Antibody Fv design against ribosome-binding factor A

The binder covers an arginine-rich surface of ribosome-binding factor A from Chloroflexota, made up of the N-terminal tip, the first helix and two neighbouring loops.

Target sequence: MPSRRIERINHLLRQEIADLLTREVKDATLHSALISITDVETSSDLRSAKVYFSVYGDEEEIKAAEAHLKRASGFLHHNLKERLDLRHTPYLEFVVDRSLARGDRIMRLMRTIEEERGHQEP

Starting Fv sequence: VH: QVQLQESGPGLVKPSETLSLTCTVSGYSNERLIEWNWIRQPFGKGLEWMGYIDDDGDTSFNPSLKNRVTISRDTSKNQFSLKLSSVTAADTAVYYCARLDLTTDMTYWGQGTTVTVSS VL: DIQMTQSPSSLSASVGDRVTITCRASQDIDNELNWYQQKPGKAPKLLIYYADSLRSGVPSRFSGSGSGTDYTFTISSLQPEDIATYFCQQYYRSPYTFGGGTKLEIK

This is the structural model for those sequences.
Amino acid sequence: MPSRRIERINHLLRQEIADLLTREVKDATLHSALISITDVETSSDLRSAKVYFSVYGDEEEIKAAEAHLKRASGFLHHNLKERLDLRHTPYLEFVVDRSLARGDRIMRLMRTIEEERGHQEP
Amino acid sequence: QVQLQESGPGLVKPSETLSLTCTVSGYSNERLIEWNWIRQPFGKGLEWMGYIDDDGDTSFNPSLKNRVTISRDTSKNQFSLKLSSVTAADTAVYYCARLDLTTDMTYWGQGTTVTVSS
Amino acid sequence: DIQMTQSPSSLSASVGDRVTITCRASQDIDNELNWYQQKPGKAPKLLIYYADSLRSGVPSRFSGSGSGTDYTFTISSLQPEDIATYFCQQYYRSPYTFGGGTKLEIK
Repeated sequence: MPSRRIERINHLLRQEIADLLTREVKDATLHSALISITDVETSSDLRSAKVYFSVYGDEEEIKAAEAHLKRASGFLHHNLKERLDLRHTPYLEFVVDRSLARGDRIMRLMRTIEEERGHQEP
Repeated sequence: QVQLQESGPGLVKPSETLSLTCTVSGYSNERLIEWNWIRQPFGKGLEWMGYIDDDGDTSFNPSLKNRVTISRDTSKNQFSLKLSSVTAADTAVYYCARLDLTTDMTYWGQGTTVTVSS
Repeated sequence: DIQMTQSPSSLSASVGDRVTITCRASQDIDNELNWYQQKPGKAPKLLIYYADSLRSGVPSRFSGSGSGTDYTFTISSLQPEDIATYFCQQYYRSPYTFGGGTKLEIK
């Protein structure tokens, strides 16, 4: 279990990284992908953080997103440093979170969409 | 520089509620902050009582048996302590303190003495 | 709750001596530990945070070390103005508990 301090920093970083990916990153692959930042695990000295992400897509789309996130890590680090006044700004390691990309979750999402279409009647 | 100042009555009757306010001033970050209350009976150790954070979440020392309430008025840069059902054992110096989780810095007020006596 | 066992409870030393005070946590607190100096009638003054980081303006004769459960506070050369009670405090998880304190006196 992380400390209270790290729990709060993880939550803040998750929010800020998600916002940066939406508003500031100009990578076409990252814009076209359905990327969700699911969790952040920051080291206690604040120098590094694992950033868990999921992608709605197949293995090729996941690999592409991961590669592009790695290339964007310096830009994300710089923007986090500008936005936050942490004692240290962590360098980011992106890790695929496969729990949200599992078939069960995809199938649940697909069923929800089909139900909404079937209920569009006056 | 961040400064904290406790205020409130110095004398409280047994069974009543002790109520203190801490006023925070100076330049301060409002994110990842915990506003704490700590007390110290004369000649004894320090006892952490609880905090409220910038999301409004609270945490209290279980040793105080749910007698503690901490609240915050962001428009006045103040946070407050209420300790119910006081006894002579609650006579102490009370400190407020601001913990900045981004820098690990804690700033303390000067303390205020509260005596519980009939 | 994380218990902080501080030793010794009191200590007497001469000017110029090296002084060592220890705190042991009942579990790993991952260096989230403060060292405070408190003089009579005054609020505690933070000297060291995150186990070993010296607060700006604190004399370099003060230092902290340790990891996991075992932490040490050191005054390399005791000065007359260092007469005080010293406390550790963990801020890893609430309740943010303090050590029992070490009353430091000059011989």

All structures and effects here come from computation rather than experiment. Binder residues are marked heavy or light, and unmarked residues belong to the target. Numbering runs sequentially along each chain and follows no antibody scheme.

At the start, the heavy chain lies along the helix and reaches Leu86 and Arg87, while the light chain covers Met1 to Arg5 and the loop at Ser44 and Asp45. Each step alters the baseline, meaning the best design so far.

Step 1. The heavy Thr102Arg variant is built from the starting design and is predicted to be the stronger binder. In CDR-H3, the arginine packs against Leu86 and forms a backbone hydrogen bond with Arg87, just as the threonine does, while heavy Asp104 stops packing on Arg5. A long, positive side chain may suit the nearby Asp85, but the contacts do not explain the gain. This variant becomes the baseline.

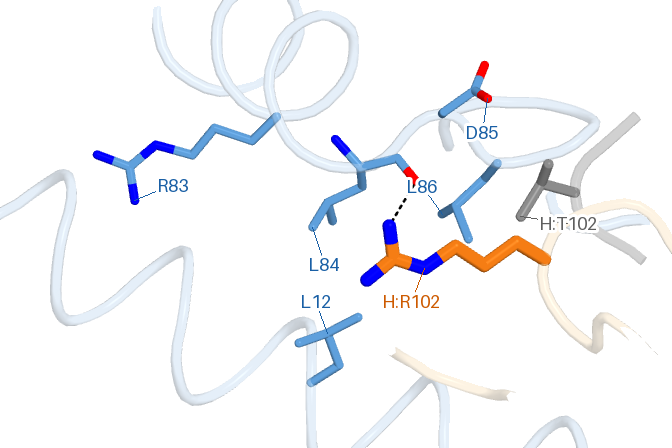
Heavy Thr102Arg near Leu84, Asp85 and Leu86, with the old side chain gray, the new one orange and target residues blue. Each close-up shows one of several predicted models, with close polar atoms joined by dashes; the text follows the consensus of the predictions, so the two can differ.

Step 2. Binding is modelled for light Tyr50Ile, which weakens it. The CDR-L2 tyrosine hydrogen-bonds to Ser44 and the backbone of Ser44 and Asp45, and packs on Asp45 and Arg87. Isoleucine only grazes Arg5, and light Asp30 also loses its hydrogen bond to Ser44. Losing touch with both loops probably accounts for the drop, and the tyrosine stays.

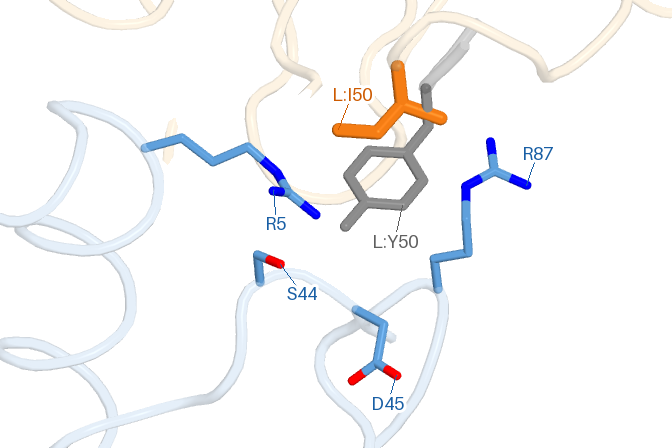
Light Tyr50Ile with Arg5, Ser44, Asp45 and Arg87.

Step 3. What light Tyr92Phe and light Arg93Lys together produce is essentially unaltered predicted binding. In CDR-L3, phenylalanine lacks the hydroxyl and loses the hydrogen bond to the Met1 backbone, but keeps the Ser3 packing and the backbone bond with Arg4. The arginine only brushes Met1 and Pro2, and the lysine makes no lasting contact. Neither change is kept.

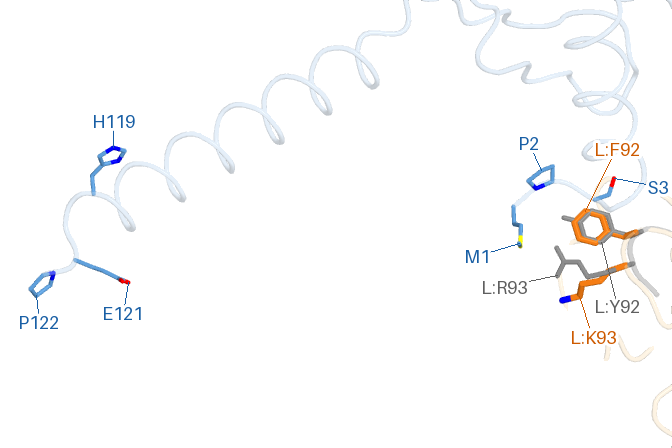
Light Tyr92Phe and light Arg93Lys beside Met1, Pro2 and Ser3.

Step 4. Given light Arg93Tyr, the variant is expected to fall short of the baseline in binding. The ring turns a glancing contact into packing on Met1, while light Asp30 gains packing on Ser44 and heavy Asp104 on Arg5. These additions do not explain a loss, though a flexible, positive side chain may suit this spot better than a ring. The arginine stays.

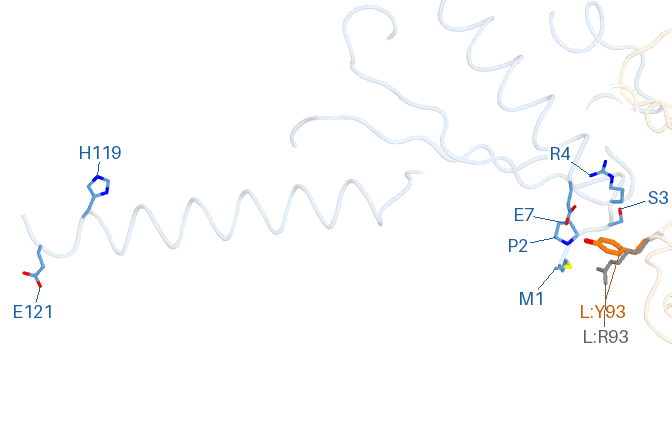
Light Arg93Tyr with Met1, Pro2, Ser3 and Arg4.

Step 5. The light Tyr92Arg variant is predicted to bind neither more nor less strongly than the baseline. Arginine preserves the hydrogen bond to the Met1 backbone and the Ser3 packing, but the backbone bond with Arg4 disappears. Elsewhere, heavy Asp57 gains a salt bridge with Arg4, heavy Leu32 packs on Ile9 and light Tyr49 packs on Arg87. Gains and losses may cancel, and the baseline stands.

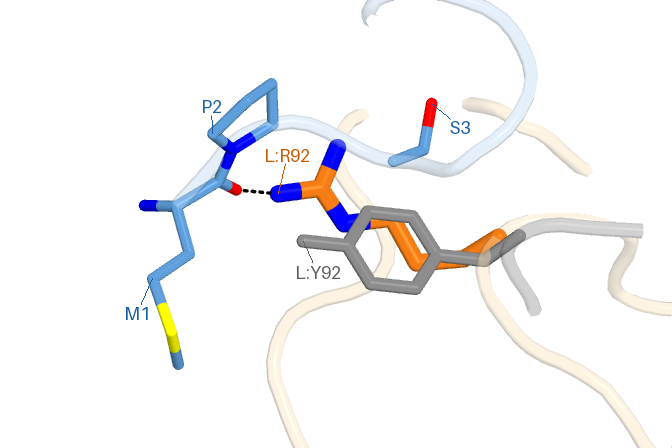
Light Tyr92Arg beside Met1, Pro2 and Ser3.

Step 6. Binding is modelled for heavy Asp57Lys with light Tyr49Val, and the pair improves it. The CDR-H2 aspartate has no stable contact in the baseline, and the lysine puts a positive charge near Arg4, which would normally be unfavourable. In the light framework, valine gives up the tyrosine's faint touch on Arg87. The contacts offer no explanation, and neither change can be credited alone. Both enter the baseline.

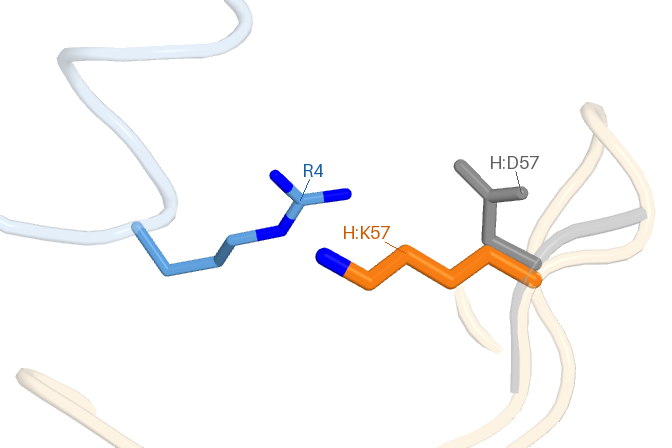
Heavy Asp57Lys beside Arg4.

Step 7. What heavy Leu101Val produces is weaker predicted binding. The CDR-H3 leucine packs on Arg5 and Arg8, whereas valine packs on Arg5 and Ile9, and heavy Glu34 gains a salt bridge with Arg8. Valine branches close to the backbone and may fit this face of the helix less well. The leucine stays.

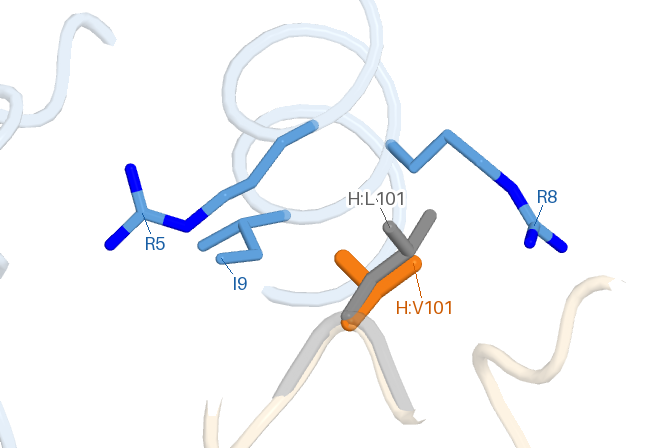
Heavy Leu101Val against Arg5, Arg8 and Ile9.

Step 8. Given light Tyr92Ser, the variant is expected to roughly equal the baseline in binding. The small serine only skims Ser3 and Arg4, giving up the tyrosine's packing and its hydrogen bonds to Met1 and Arg4. Light Arg93 also stops packing on Met1. The ring's hold on the N-terminal tip therefore seems to contribute little. The change is not kept.

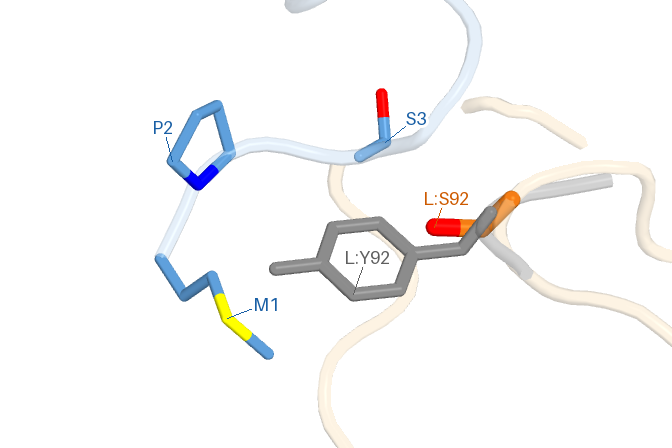
Light Tyr92Ser beside Met1, Pro2 and Ser3.

Step 9. The light Glu32Tyr variant is predicted to be a far weaker binder than the baseline. In CDR-L1, tyrosine keeps the Ser3 hydrogen bond and Arg5 packing, adds packing on Ser3 and Ser44, and bonds to the Ser44 backbone. However, the glutamate's salt bridge with Arg5 is gone, and light Tyr50 stops packing on Arg87. Extra neutral contact apparently cannot replace a negative partner for Arg5, so the glutamate stays.

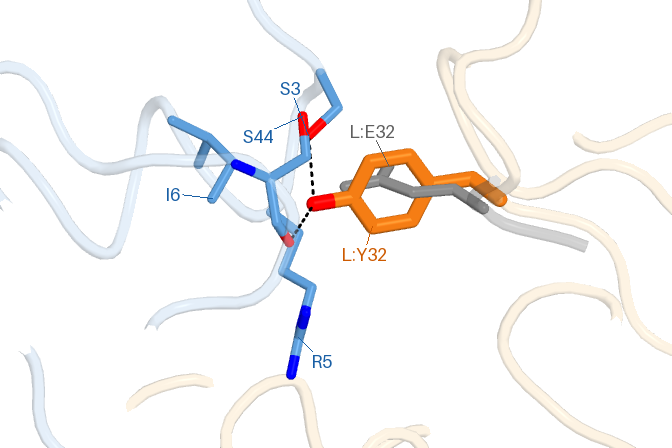
Light Glu32Tyr with Ser3, Arg5, Ile6 and Ser44.

Step 10. Binding is modelled for light Ser53His, which neither helps nor hurts it. The CDR-L2 serine hardly reaches Arg87, while the larger histidine packs against it. This added contact seems to be worth little, and the baseline is unchanged.

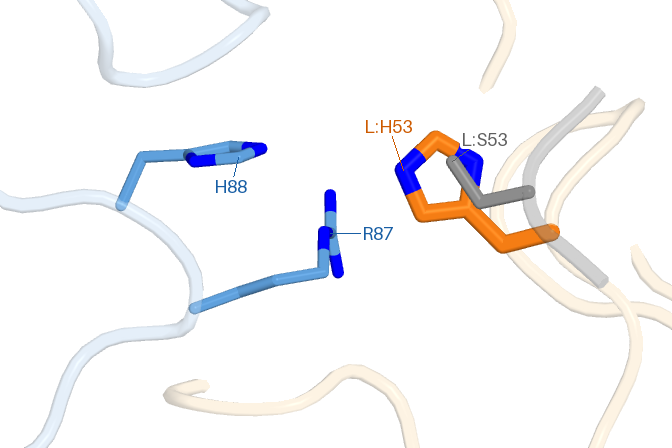
Light Ser53His beside Arg87 and His88.

Step 11. What heavy Asp55Tyr and light Tyr50Asn together produce is about the same predicted binding. The new CDR-H2 tyrosine swaps a salt bridge with Arg8 for packing, while heavy Asp53 and heavy Leu101 stop packing there. The asparagine loses the hydrogen bonds to Ser44 and Asp45 but still packs on Asp45 and Arg87, and light Val49 gains packing on Arg87. Arg8 retains other acidic partners, which may cushion the swap, though the two effects cannot be separated. Neither change is kept.

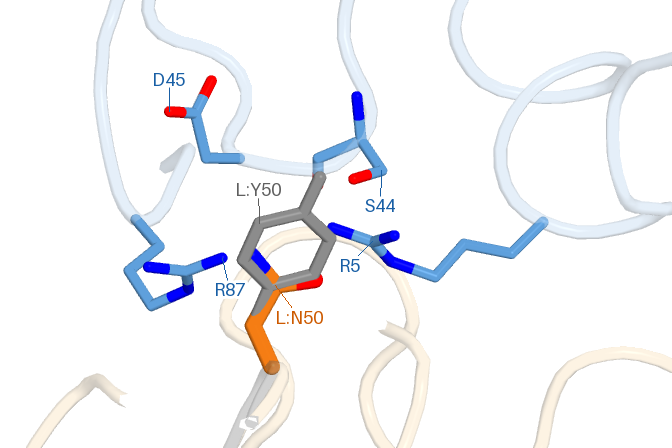
Light Tyr50Asn with Ser44, Asp45 and Arg87, the old binder laid onto the new pose.

Step 12. Given light Tyr91Ile, the variant is expected to bind less well than the baseline. The CDR-L3 tyrosine packs on Arg5, whereas isoleucine has no lasting contact with the target. Light Tyr50 also loses its hydrogen bond to Ser44. A broad aromatic face probably suits the arginine better than a short aliphatic group does, and the tyrosine stays.

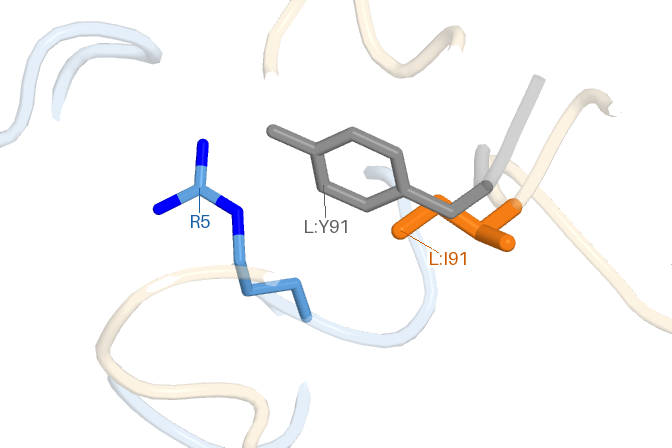
Light Tyr91Ile beside Arg5.

Step 13. The heavy Lys57Ser variant is predicted to bind about as well as the baseline. Serine removes the positive charge near Arg4 and makes only marginal contact with it. This suggests that the lysine's charge is neither a real burden nor a requirement. The lysine remains.

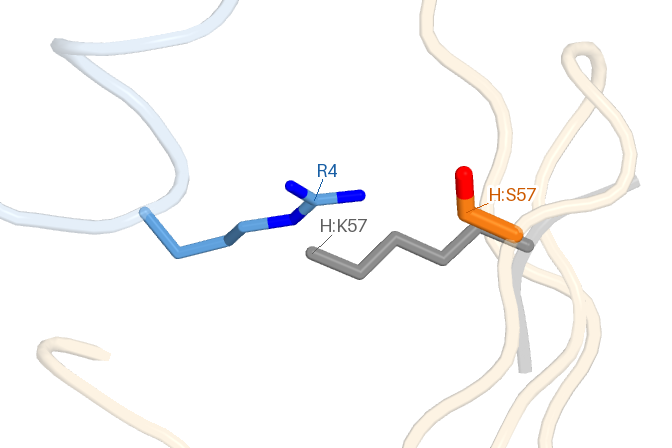
Heavy Lys57Ser beside Arg4.

Step 14. Binding is modelled for light Tyr92Arg on the present baseline, and the change improves it. As in step 5, arginine holds the Met1 backbone and Ser3 but loses the backbone bond with Arg4. Light Asp30 gains a backbone hydrogen bond to Ser44, while heavy Asp53 stops packing on Arg8 and light Arg93 on Met1. The different outcome may reflect the changes from step 6, although the contacts do not show how. This variant becomes the baseline.

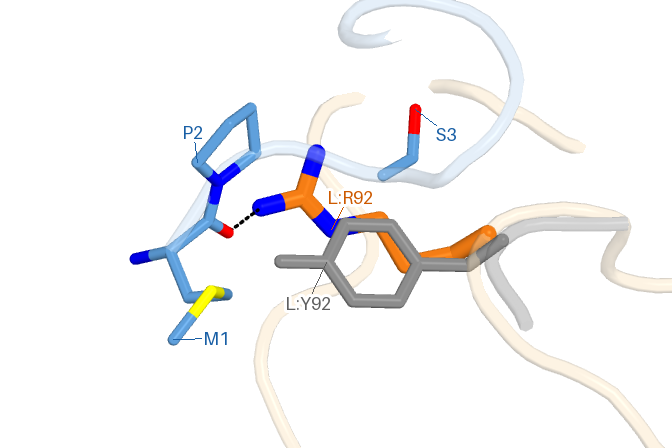
Light Tyr92Arg with Met1, Pro2 and Ser3.

Step 15. What heavy Leu101Ile and heavy Thr106Glu together produce is weaker predicted binding. Isoleucine adds Ile9 to the leucine's packing on Arg5, and neither residue at heavy 106 engages the target. Heavy Leu32 loses Ile9, heavy Arg102 loses Asp85, and light Asp30 loses its backbone bond to Ser44. Like valine in step 7, isoleucine branches near the backbone and may fit poorly, but the glutamate could also contribute. Both changes are dropped.

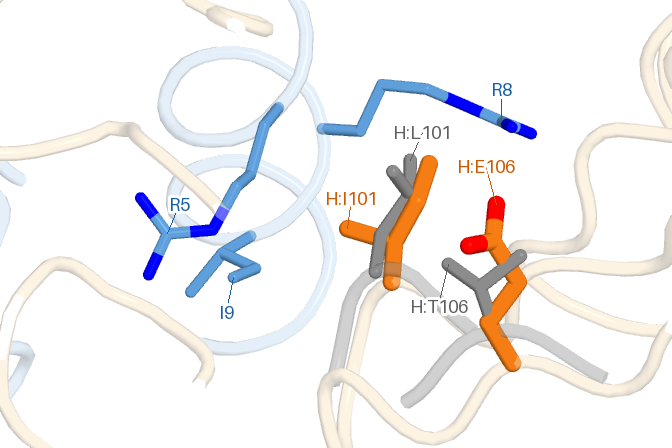
Heavy Leu101Ile and heavy Thr106Glu, with Arg5, Arg8 and Ile9 of the target.

Step 16. Given light Tyr50Ile on the present baseline, the variant is expected to match it in binding. The tyrosine's hydrogen bonds vanish, as does one from light Asp30 to Ser44, but this time isoleucine packs on Ser44, Asp45 and Arg87. Light Glu32 gains packing on Ser44, and heavy Lys57 on Arg4. Comparison with step 2 suggests that covering these loops matters more than hydrogen-bonding to them. The tyrosine remains.

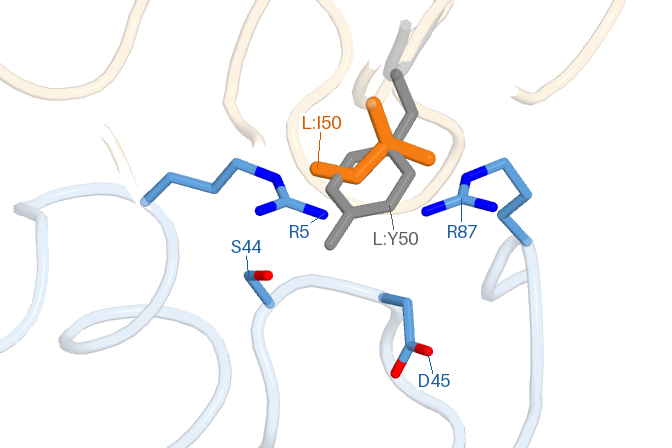
Light Tyr50Ile with Arg5, Ser44, Asp45 and Arg87.

Step 17. The light Val49Leu variant is predicted to be neither a stronger nor a weaker binder than the baseline. The longer leucine packs on Arg87, which valine scarcely reaches. As in step 10, more packing on this arginine brings no evident benefit, and the change is not kept.

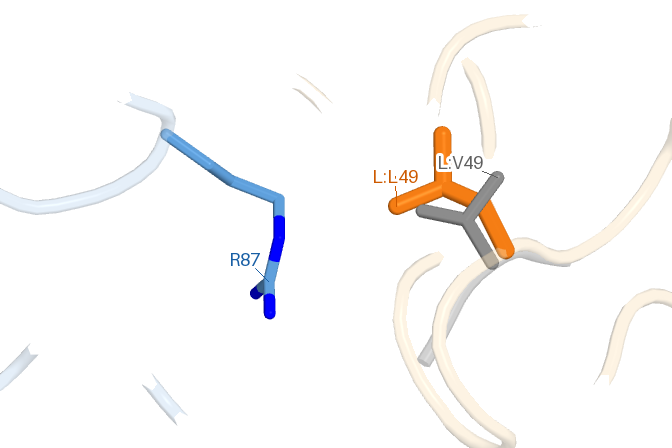
Light Val49Leu beside Arg87.

The best design overall is the one from step 14, carrying heavy Asp57Lys, heavy Thr102Arg, light Tyr49Val and light Tyr92Arg. It is predicted to bind far better than the starting design, and its interface is modelled with confidence.

Final Fv sequence: VH: QVQLQESGPGLVKPSETLSLTCTVSGYSNERLIEWNWIRQPFGKGLEWMGYIDDDGKTSFNPSLKNRVTISRDTSKNQFSLKLSSVTAADTAVYYCARLDLRTDMTYWGQGTTVTVSS VL: DIQMTQSPSSLSASVGDRVTITCRASQDIDNELNWYQQKPGKAPKLLIVYADSLRSGVPSRFSGSGSGTDYTFTISSLQPEDIATYFCQQYRRSPYTFGGGTKLEIK

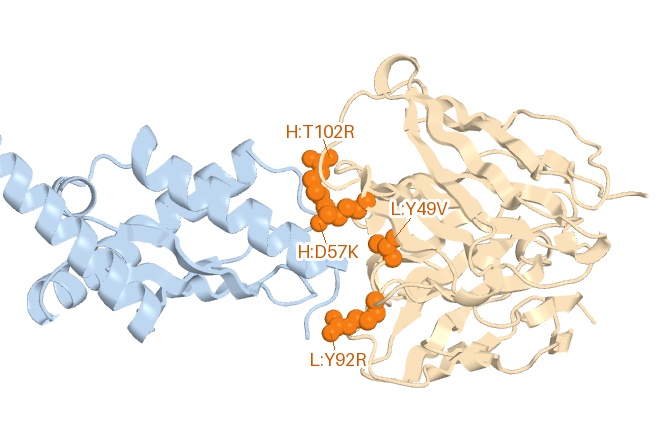
The final complex, with the target pale blue, the binder pale orange and side chains that differ from the start as orange spheres.

Against this target, the predictions favour surrounding Arg5 with an acid at light 32, an aromatic ring at light 91 and leucine at heavy 101. The best model also pairs heavy Asp104 with Arg5 and Arg87, heavy Asp53 with Arg4 and Arg8, heavy Asp54 with Arg8, and heavy Arg31 with Glu16, while heavy Leu32 covers Arg8, Ile9 and Leu12. None of these latter binder positions is varied, so their importance is inferred from the structure alone.

Arginine is favoured at heavy 102, against Asp85 and Leu86, and at light 92 in the final background. Light 50 appears to need a side chain that stays in contact with Asp45 and Arg87, which tyrosine does throughout. Heavy Lys57 and light Val49 are favoured as a pair, though each tolerates a substitute. The predictions argue against trading the acid at light 32 for a ring, shortening heavy 101 to valine, removing the ring at light 91 or placing tyrosine at light 93. Extra packing on Arg87 from light 49 or light 53 offers no predicted gain.